# Design review: a minibinder against a DUF6917 domain-containing protein

The target was a DUF6917 domain-containing protein from Cloacibacillus.

Target sequence: MILKFNRDIFYAKRDAEGEVIVVLDGKRDDRRLKIETHYARSLKKYDIHEVIVTDESDVELGGEVNKIGYICFFEVSQGGHIILGDGLYIAGDLIGRVVGFDDIHMPNHMNIIVQSQDRRSAKERGIMLGDKVSIGFIRGNS

Starting binder sequence: MTPLEAVLEFVAGGYSVQVSVRDGRLRIIAQRRDPDSDRFLHHYFVFEGDRLIRAKELETDAGF

Predicted complex (target, then binder):
């Protein structure tokens, strides 16, 4: 049974913030990206992490993701906690909801996997170096 | 090594290089496809003046 986050147990969660340091391009349909079983991670200032978007709708912890688009590397400027269901925003635009993490490159960096129907790469989206990254509760309807 | 020397070394080595300035610090991203794989290696350098204060290698199968 996949654990479902209940946001009501997080009263004082601080958003993580960073900036884009590499704008990526490209897509894969066969990535075989393994989703770790962790549903929360702590980010520290100066950590560098990769963002990958998937348009697959059935992403589960411990599962596999194949259809992806590459977004960016970002450097953390404000540490915080990120949880499944958080929104990942770049330059104020929602890129997707956090659905999991891939640790294949740890301790160098982790892959933060977000889900969106829009699988375009960061280059296709017009994302630029220095754009602000924010990860936290989705604004408006959450 | 100065920021100009770093950029020239990367370009001479066949890297594509992006440079930006933020908060008074110079940031250099150098990218090259690994000739032995389908992966890209990124070098991330941050300078404060002529002093290299941060350096990291980042690997992914995508480039910029």
């Amino acid at each position: 049974m996949i654990l479902k986050f209940n946001r009501d147990i997080f009263y004082a969660k601080r958003d993580a913030e960073g900036e884009v340091i590499v704008v990526l391009d490209g897509k894969r349909d066969d990535r075989r990206l393994k989703i770790e079983t962790h549903y929360a991670r702590s980010l520290k200032k100066y950590d560098i992490h990769e963002v990958i978007v998937t348009d697959e709708s059935d992403v589960e912890l411990g599962g596999e993701v194949n259809k992806i688009g590459y977004i960016c590397f970002f450097e953390v400027s404000q540490g915080g906690h990120i949880i499944l269901g958080d929104g990942l925003y770049i330059a104020g635009d929602l890129i997707g909801r956090v659905v999991g993490f891939d640790d294949i490159h740890m301790p160098n960096h982790m892959n933060i996997i977000v889900q969106s129907q829009d699988r375009r790469s960061a280059k296709e989206r017009g994302i630029m170096l220095g754009d602000k990254v924010s990860i936290g509760f989705i604004r408006g309807n959450s | 090594m100065t920021p100009l020397e770093a950029v020239l070394e990367f370009v001479a080595g066949g890297y594509s290089v992006q440079v930006s300035v933020r908060d008074g610090r110079l940031r250099i991203i150098a990218q090259r496809r690994d000739p032995d794989s389908d992966r890209f290696l990124h070098h991330y350098f941050v300078f404060e003046g002529d002093r290299l204060i941060r350096a990291k290698e980042l690997e992914t199968d995508a480039g910029f």

All structures and mutation effects described here were predicted by computation, not measured.

## 1. V21T

V21T, in the binder's first strand, was predicted to be neutral. Neither valine nor the similarly sized threonine made steady contact with the target, so the added hydroxyl had no evident partner there. The starting design remained the parent sequence.

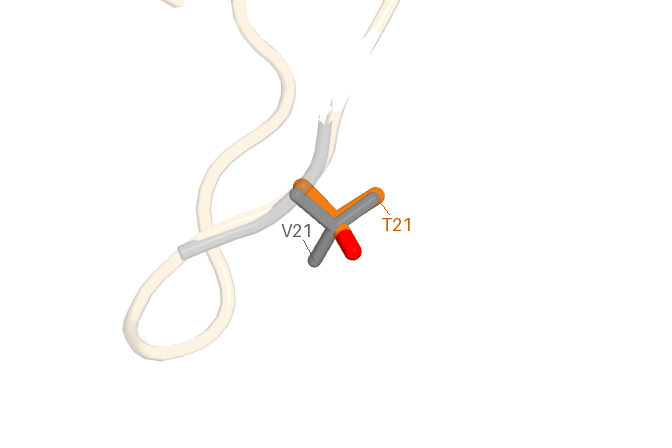
Binder mutation V21T, with the old side chain gray and the new one orange; target residues, blue in close-ups, are too distant to appear here. Here and below, any dashes link polar atoms that lie close in one sampled model; the text counts only contacts that most of the models share.

## 2. R54L/A62V

The R54L/A62V candidate was predicted to be tolerated, without benefit, and was not kept. In strand 4, leucine gave up Arg54's salt bridge to target Glu75 and most of its packing against Tyr46. In the binder's terminal loop, Val62 added target Asp25 to alanine's contacts with Leu24 and Tyr70. Hydrogen bonds to target Asn108 also disappeared; gains and losses may have balanced.

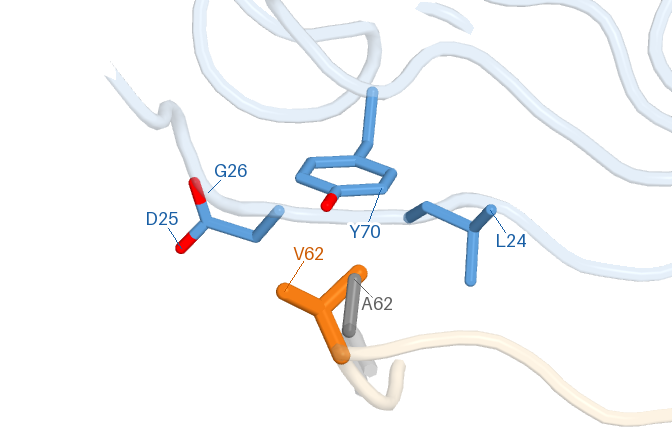
A62V beside target Leu24, Asp25, Gly26 and Tyr70.

## 3. Q18M/R27Q/T60V

Together, Q18M/R27Q/T60V were computed to be strongly unfavorable and were discarded. In the parent sequence, Gln18 had rested on target Leu129, Arg27 had paired with target Glu19 and Glu75, and Thr60 had hydrogen-bonded to target Glu50. The candidate could not be placed reliably. Removing polar partners for those glutamates was a plausible cause, but no mutation was isolated.

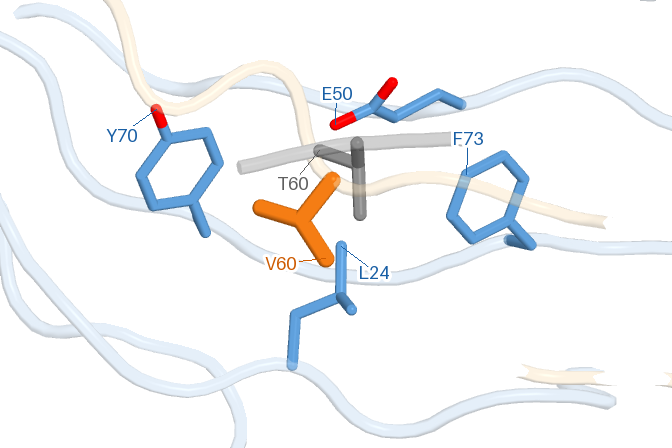
T60V with target Leu24, Glu50, Tyr70 and Phe73.

## 4. Q18V/L58F

Q18V/L58F was predicted to be advantageous and became the parent sequence. In strand 4, Phe58 kept leucine's contacts with target Ile48 and Phe73 and also reached Ile21 and Val22. Binder Val18 only grazed target Leu129, and binder Thr60 lost its hydrogen bond. Fuller coverage of the hydrophobic patch probably outweighed these losses, although the mutations were not tested separately.

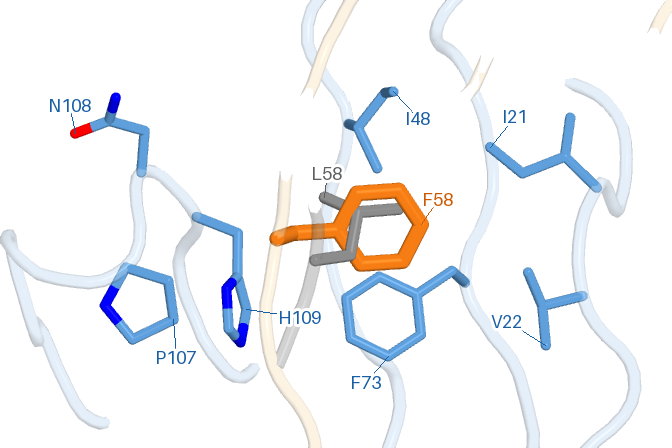
L58F among target Ile21, Val22, Ile48, Phe73, Pro107, Asn108 and His109.

## 5. R25E

The strand 2 charge reversal R25E was computed to be favorable and was carried forward. Arg25 had only brushed target Tyr46, and glutamate made no lasting contact. Elsewhere, binder Thr60 regained its hydrogen bond to target Glu50 and packed against Leu24. The contacts at position 25 itself did not explain the gain.

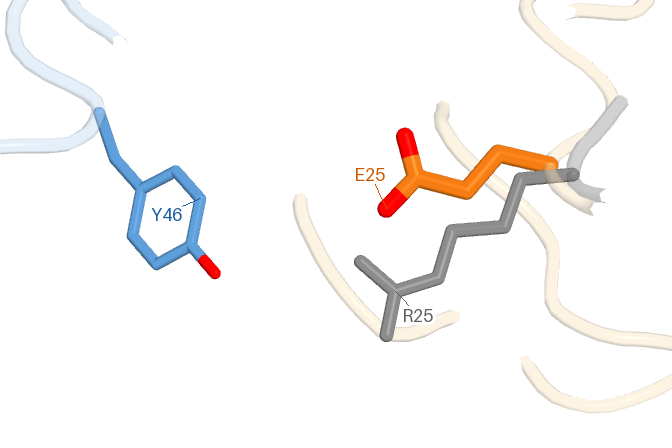
R25E near target Tyr46.

## 6. R27K/G63N

R27K/G63N was predicted to be tolerated but no better, leaving the parent sequence unchanged. In strand 2, lysine preserved arginine's salt bridge to target Glu19. Binder Asn63 kept glycine's hydrogen bond with target Asp25, a link between backbones that required no particular side chain.

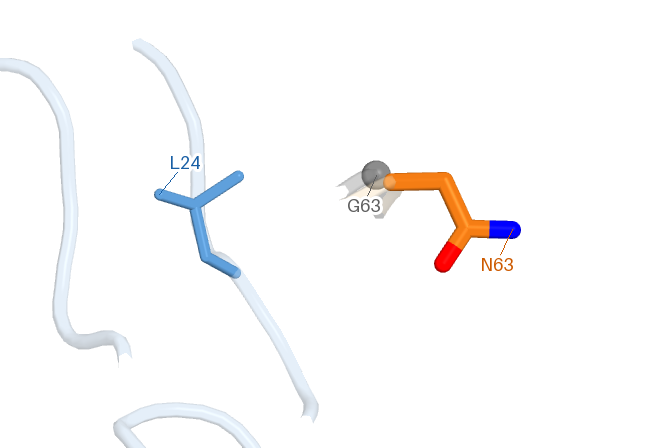
G63N near target Leu24.

## 7. F58N/E59D

The adjacent mutations F58N/E59D were predicted to be severely damaging and were dropped. Binder Phe58 had covered target Ile21, Val22, Ile48, Phe73 and His109, whereas asparagine retained only Phe73. Binder position 59 made glancing contacts before and after. A small polar amide facing the hydrophobic patch was therefore the likelier cause.

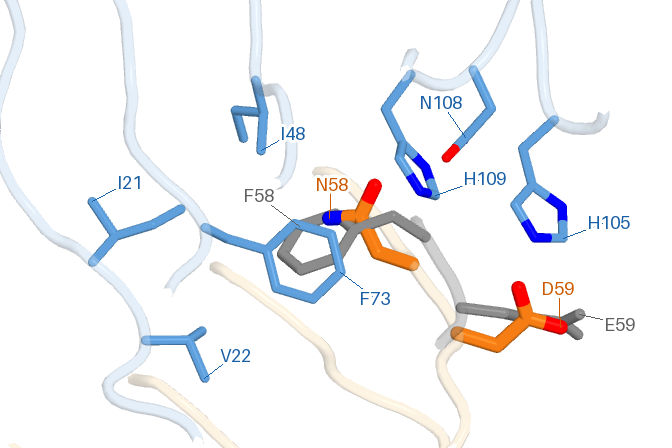
F58N/E59D with target Ile21, Val22, Ile48, Phe73, His105, Asn108 and His109.

## 8. T60S

T60S, in strand 4, was computed to be favorable and entered the parent sequence. Threonine had touched target Leu24, Glu50 and Phe73 and hydrogen-bonded to Glu50. Serine, smaller by a methyl group, kept only the Phe73 contact. These losses offered no clear explanation for the improvement.

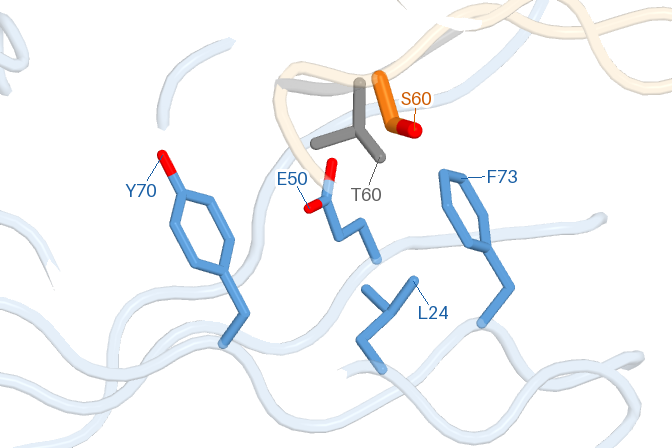
T60S beside target Leu24, Glu50, Tyr70 and Phe73.

## 9. R54Q/F58G

The R54Q/F58G candidate was computed to be highly unfavorable and was set aside. No dependable arrangement of the complex emerged. Glutamine removed the charge that had paired with target Glu75, and glycine removed the ring covering the hydrophobic patch. Since candidate 2 had tolerated losing Arg54, the missing ring, along with glycine's poor fit to strands, seemed more likely responsible.

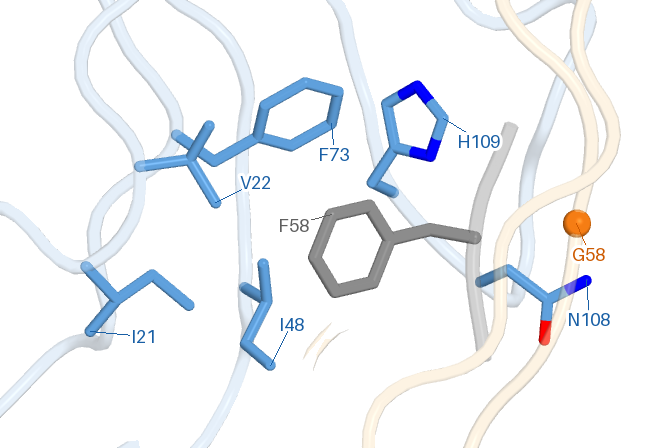
F58G with target Ile21, Val22, Ile48, Phe73, Asn108 and His109.

## 10. Y44I

On its own, Y44I in strand 3 was predicted to be severely damaging, so tyrosine stayed. Tyr44 had lain against target Ile21, Ile48 and Glu75 and hydrogen-bonded to Glu75; isoleucine reached only Ile21. A salt bridge gained between binder Arg27 and target Glu75 did not compensate. The site apparently needed the ring's reach, its hydroxyl, or both.

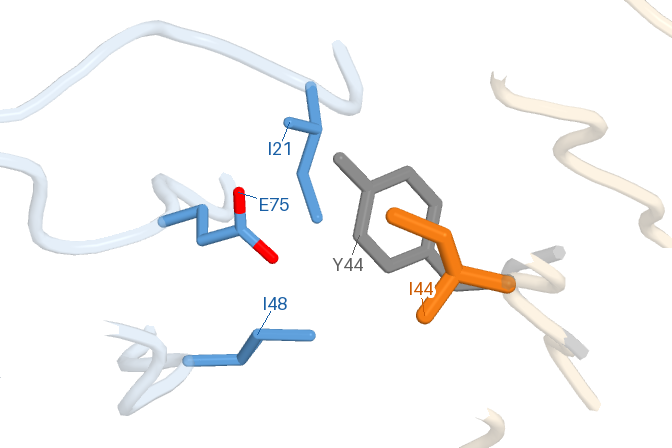
Y44I facing target Ile21, Ile48 and Glu75.

## 11. A62N

A62N, in the terminal loop, was computed to be unfavorable and was not retained. Asparagine kept alanine's packing against target Tyr70 and added a hydrogen bond to the backbone of target Asp25. The contacts did not explain the decline, though stripping water from the amide may have cost more than the bond returned.

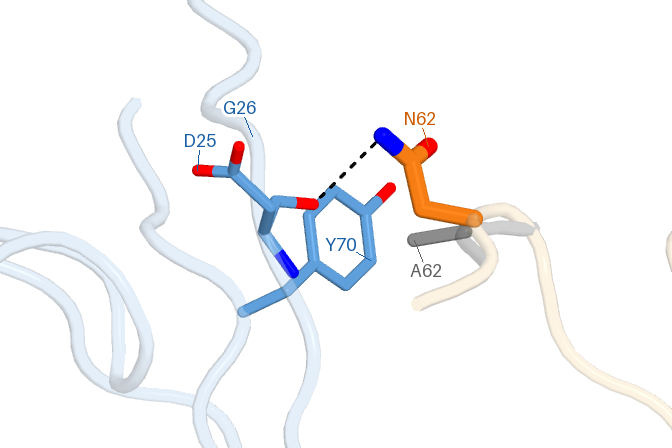
A62N beside target Asp25, Gly26 and Tyr70.

## 12. F58H

The single mutation F58H was predicted to be highly damaging and was rejected. Histidine touched target Ile48, Phe73 and His109 but lost Ile21 and Val22. Binder Ile29 and His42 also lost contact with target Val22. A smaller, more polar ring seemed insufficient, suggesting that hydrophobic coverage mattered more than aromaticity alone.

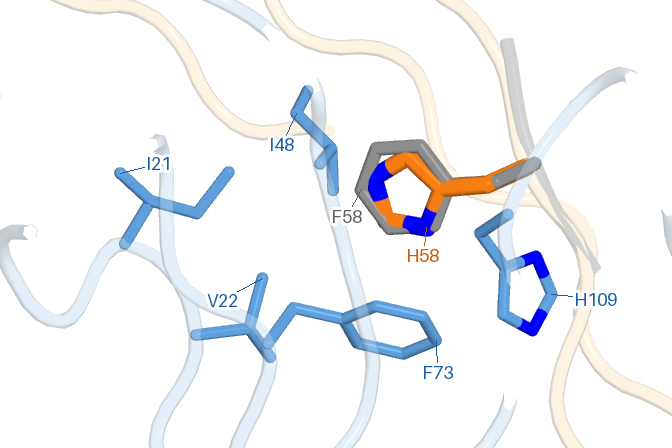
F58H among target Ile21, Val22, Ile48, Phe73 and His109.

## 13. H42F/R54F/G63F

Introducing H42F/R54F/G63F was computed to be strongly unfavorable, and the parent sequence stood. In strand 3, His42 had packed against target Val22, while phenylalanine only skimmed Val22, Leu24 and Phe73. Binder Phe54 traded target Tyr46 and the Glu75 salt bridge for Ile48, and binder Phe63 kept the backbone bond to target Asp25. Binder Phe58 lost target Ile21, so the combined bulk may have disturbed the central packing.

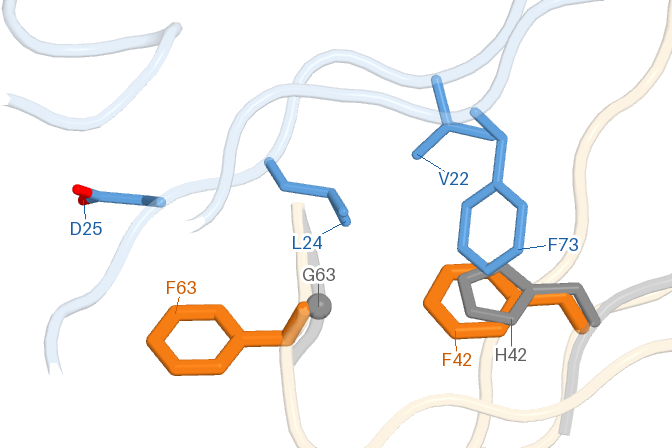
H42F/G63F with target Val22, Leu24, Asp25 and Phe73.

## 14. I29V/I53L

I29V/I53L was predicted to be neutral and was not adopted. In strand 2, the shorter Val29 still reached target Val22, as isoleucine had. Position 53, in binder strand 4, made no persistent target contact with either side chain.

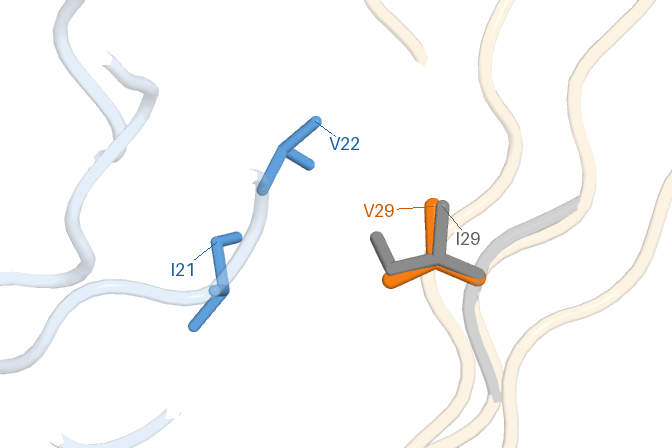
I29V near target Ile21 and Val22.

## 15. R22Q/R39L/R54M

The R22Q/R39L/R54M candidate was predicted to be very damaging and was discarded. In strand 1, glutamine lost Arg22's salt bridge to target Glu19 and its hydrogen bond to the Gly130 backbone. Binder Met54 lost the bridge to target Glu75. Leu39, in a binder loop, removed a positive charge near target Arg31, but losing both bridges probably outweighed that relief. Individual effects remained unresolved.

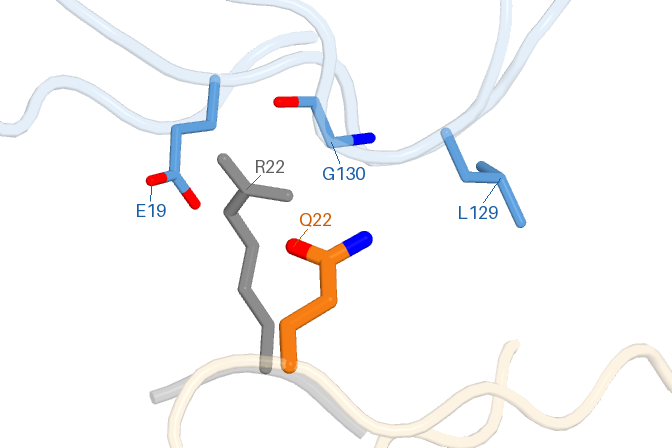
R22Q beside target Glu19, Leu129 and Gly130.

## 16. F10K/H42F/F64M

F10K/H42F/F64M was predicted to be advantageous and was kept. Binder Phe42 retained histidine's contact with target Val22 and added Phe73. Terminal Met64 rested on target Val22 as phenylalanine had, and position 10 in the binder's helix made no steady contact either way. Binder Arg27 and Ser60 gained polar links to target Glu75 and Glu50, respectively. Broader hydrophobic packing may have helped, but H42F was never isolated and had also appeared in candidate 13.

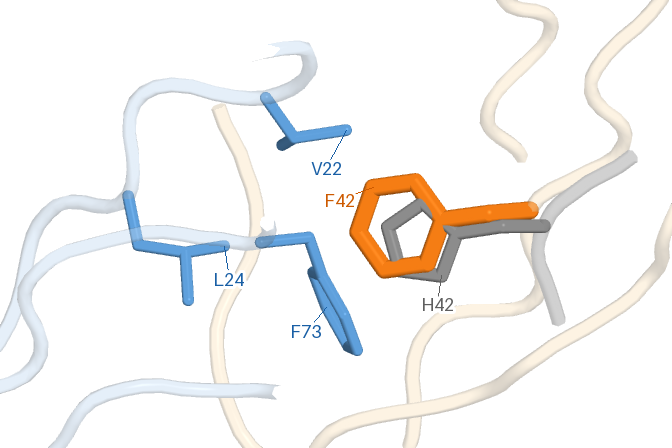
H42F facing target Val22, Leu24 and Phe73.

## The resulting design and the target's preferences

Candidate 16 was the best overall and was computed to be far more favorable than the start. It carried F10K/Q18V/R25E/H42F/L58F/T60S/F64M.

Final binder sequence: MTPLEAVLEKVAGGYSVVVSVRDGELRIIAQRRDPDSDRFLFHYFVFEGDRLIRAKEFESDAGM

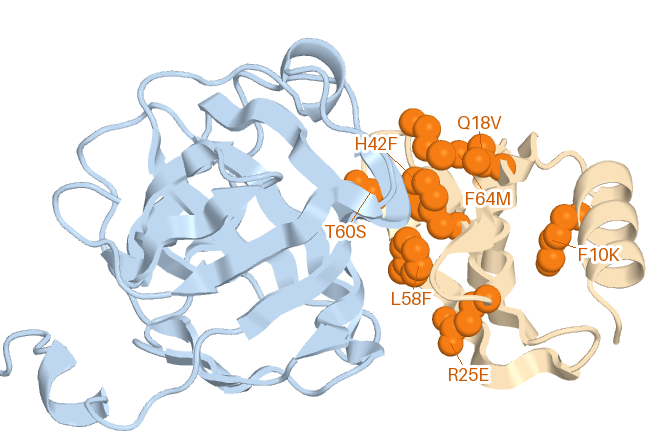
The final complex, with the target pale blue, the binder pale orange and side chains that differ from the start as orange spheres.

The predictions favored broad hydrophobic coverage of target Ile21, Val22, Ile48 and Phe73. Binder Phe58 and Tyr44 carried this interface, with the tyrosine also hydrogen-bonding to target Glu75. Binder Phe42, Met64 and either isoleucine or valine at position 29 added packing around them.

At the edges, the favored designs set positive side chains at binder positions 22, 27 and 54 against target Glu19 and Glu75, and paired binder Asp61 with target Arg31 and Tyr70. Serine was preferred to threonine at binder position 60 and alanine to asparagine at 62, while position 63 contributed through its backbone.

The predictions argued against small or polar residues at binder position 58, replacing Tyr44 with isoleucine, removing several arginines together, and placing phenylalanines at 42, 54 and 63 at once.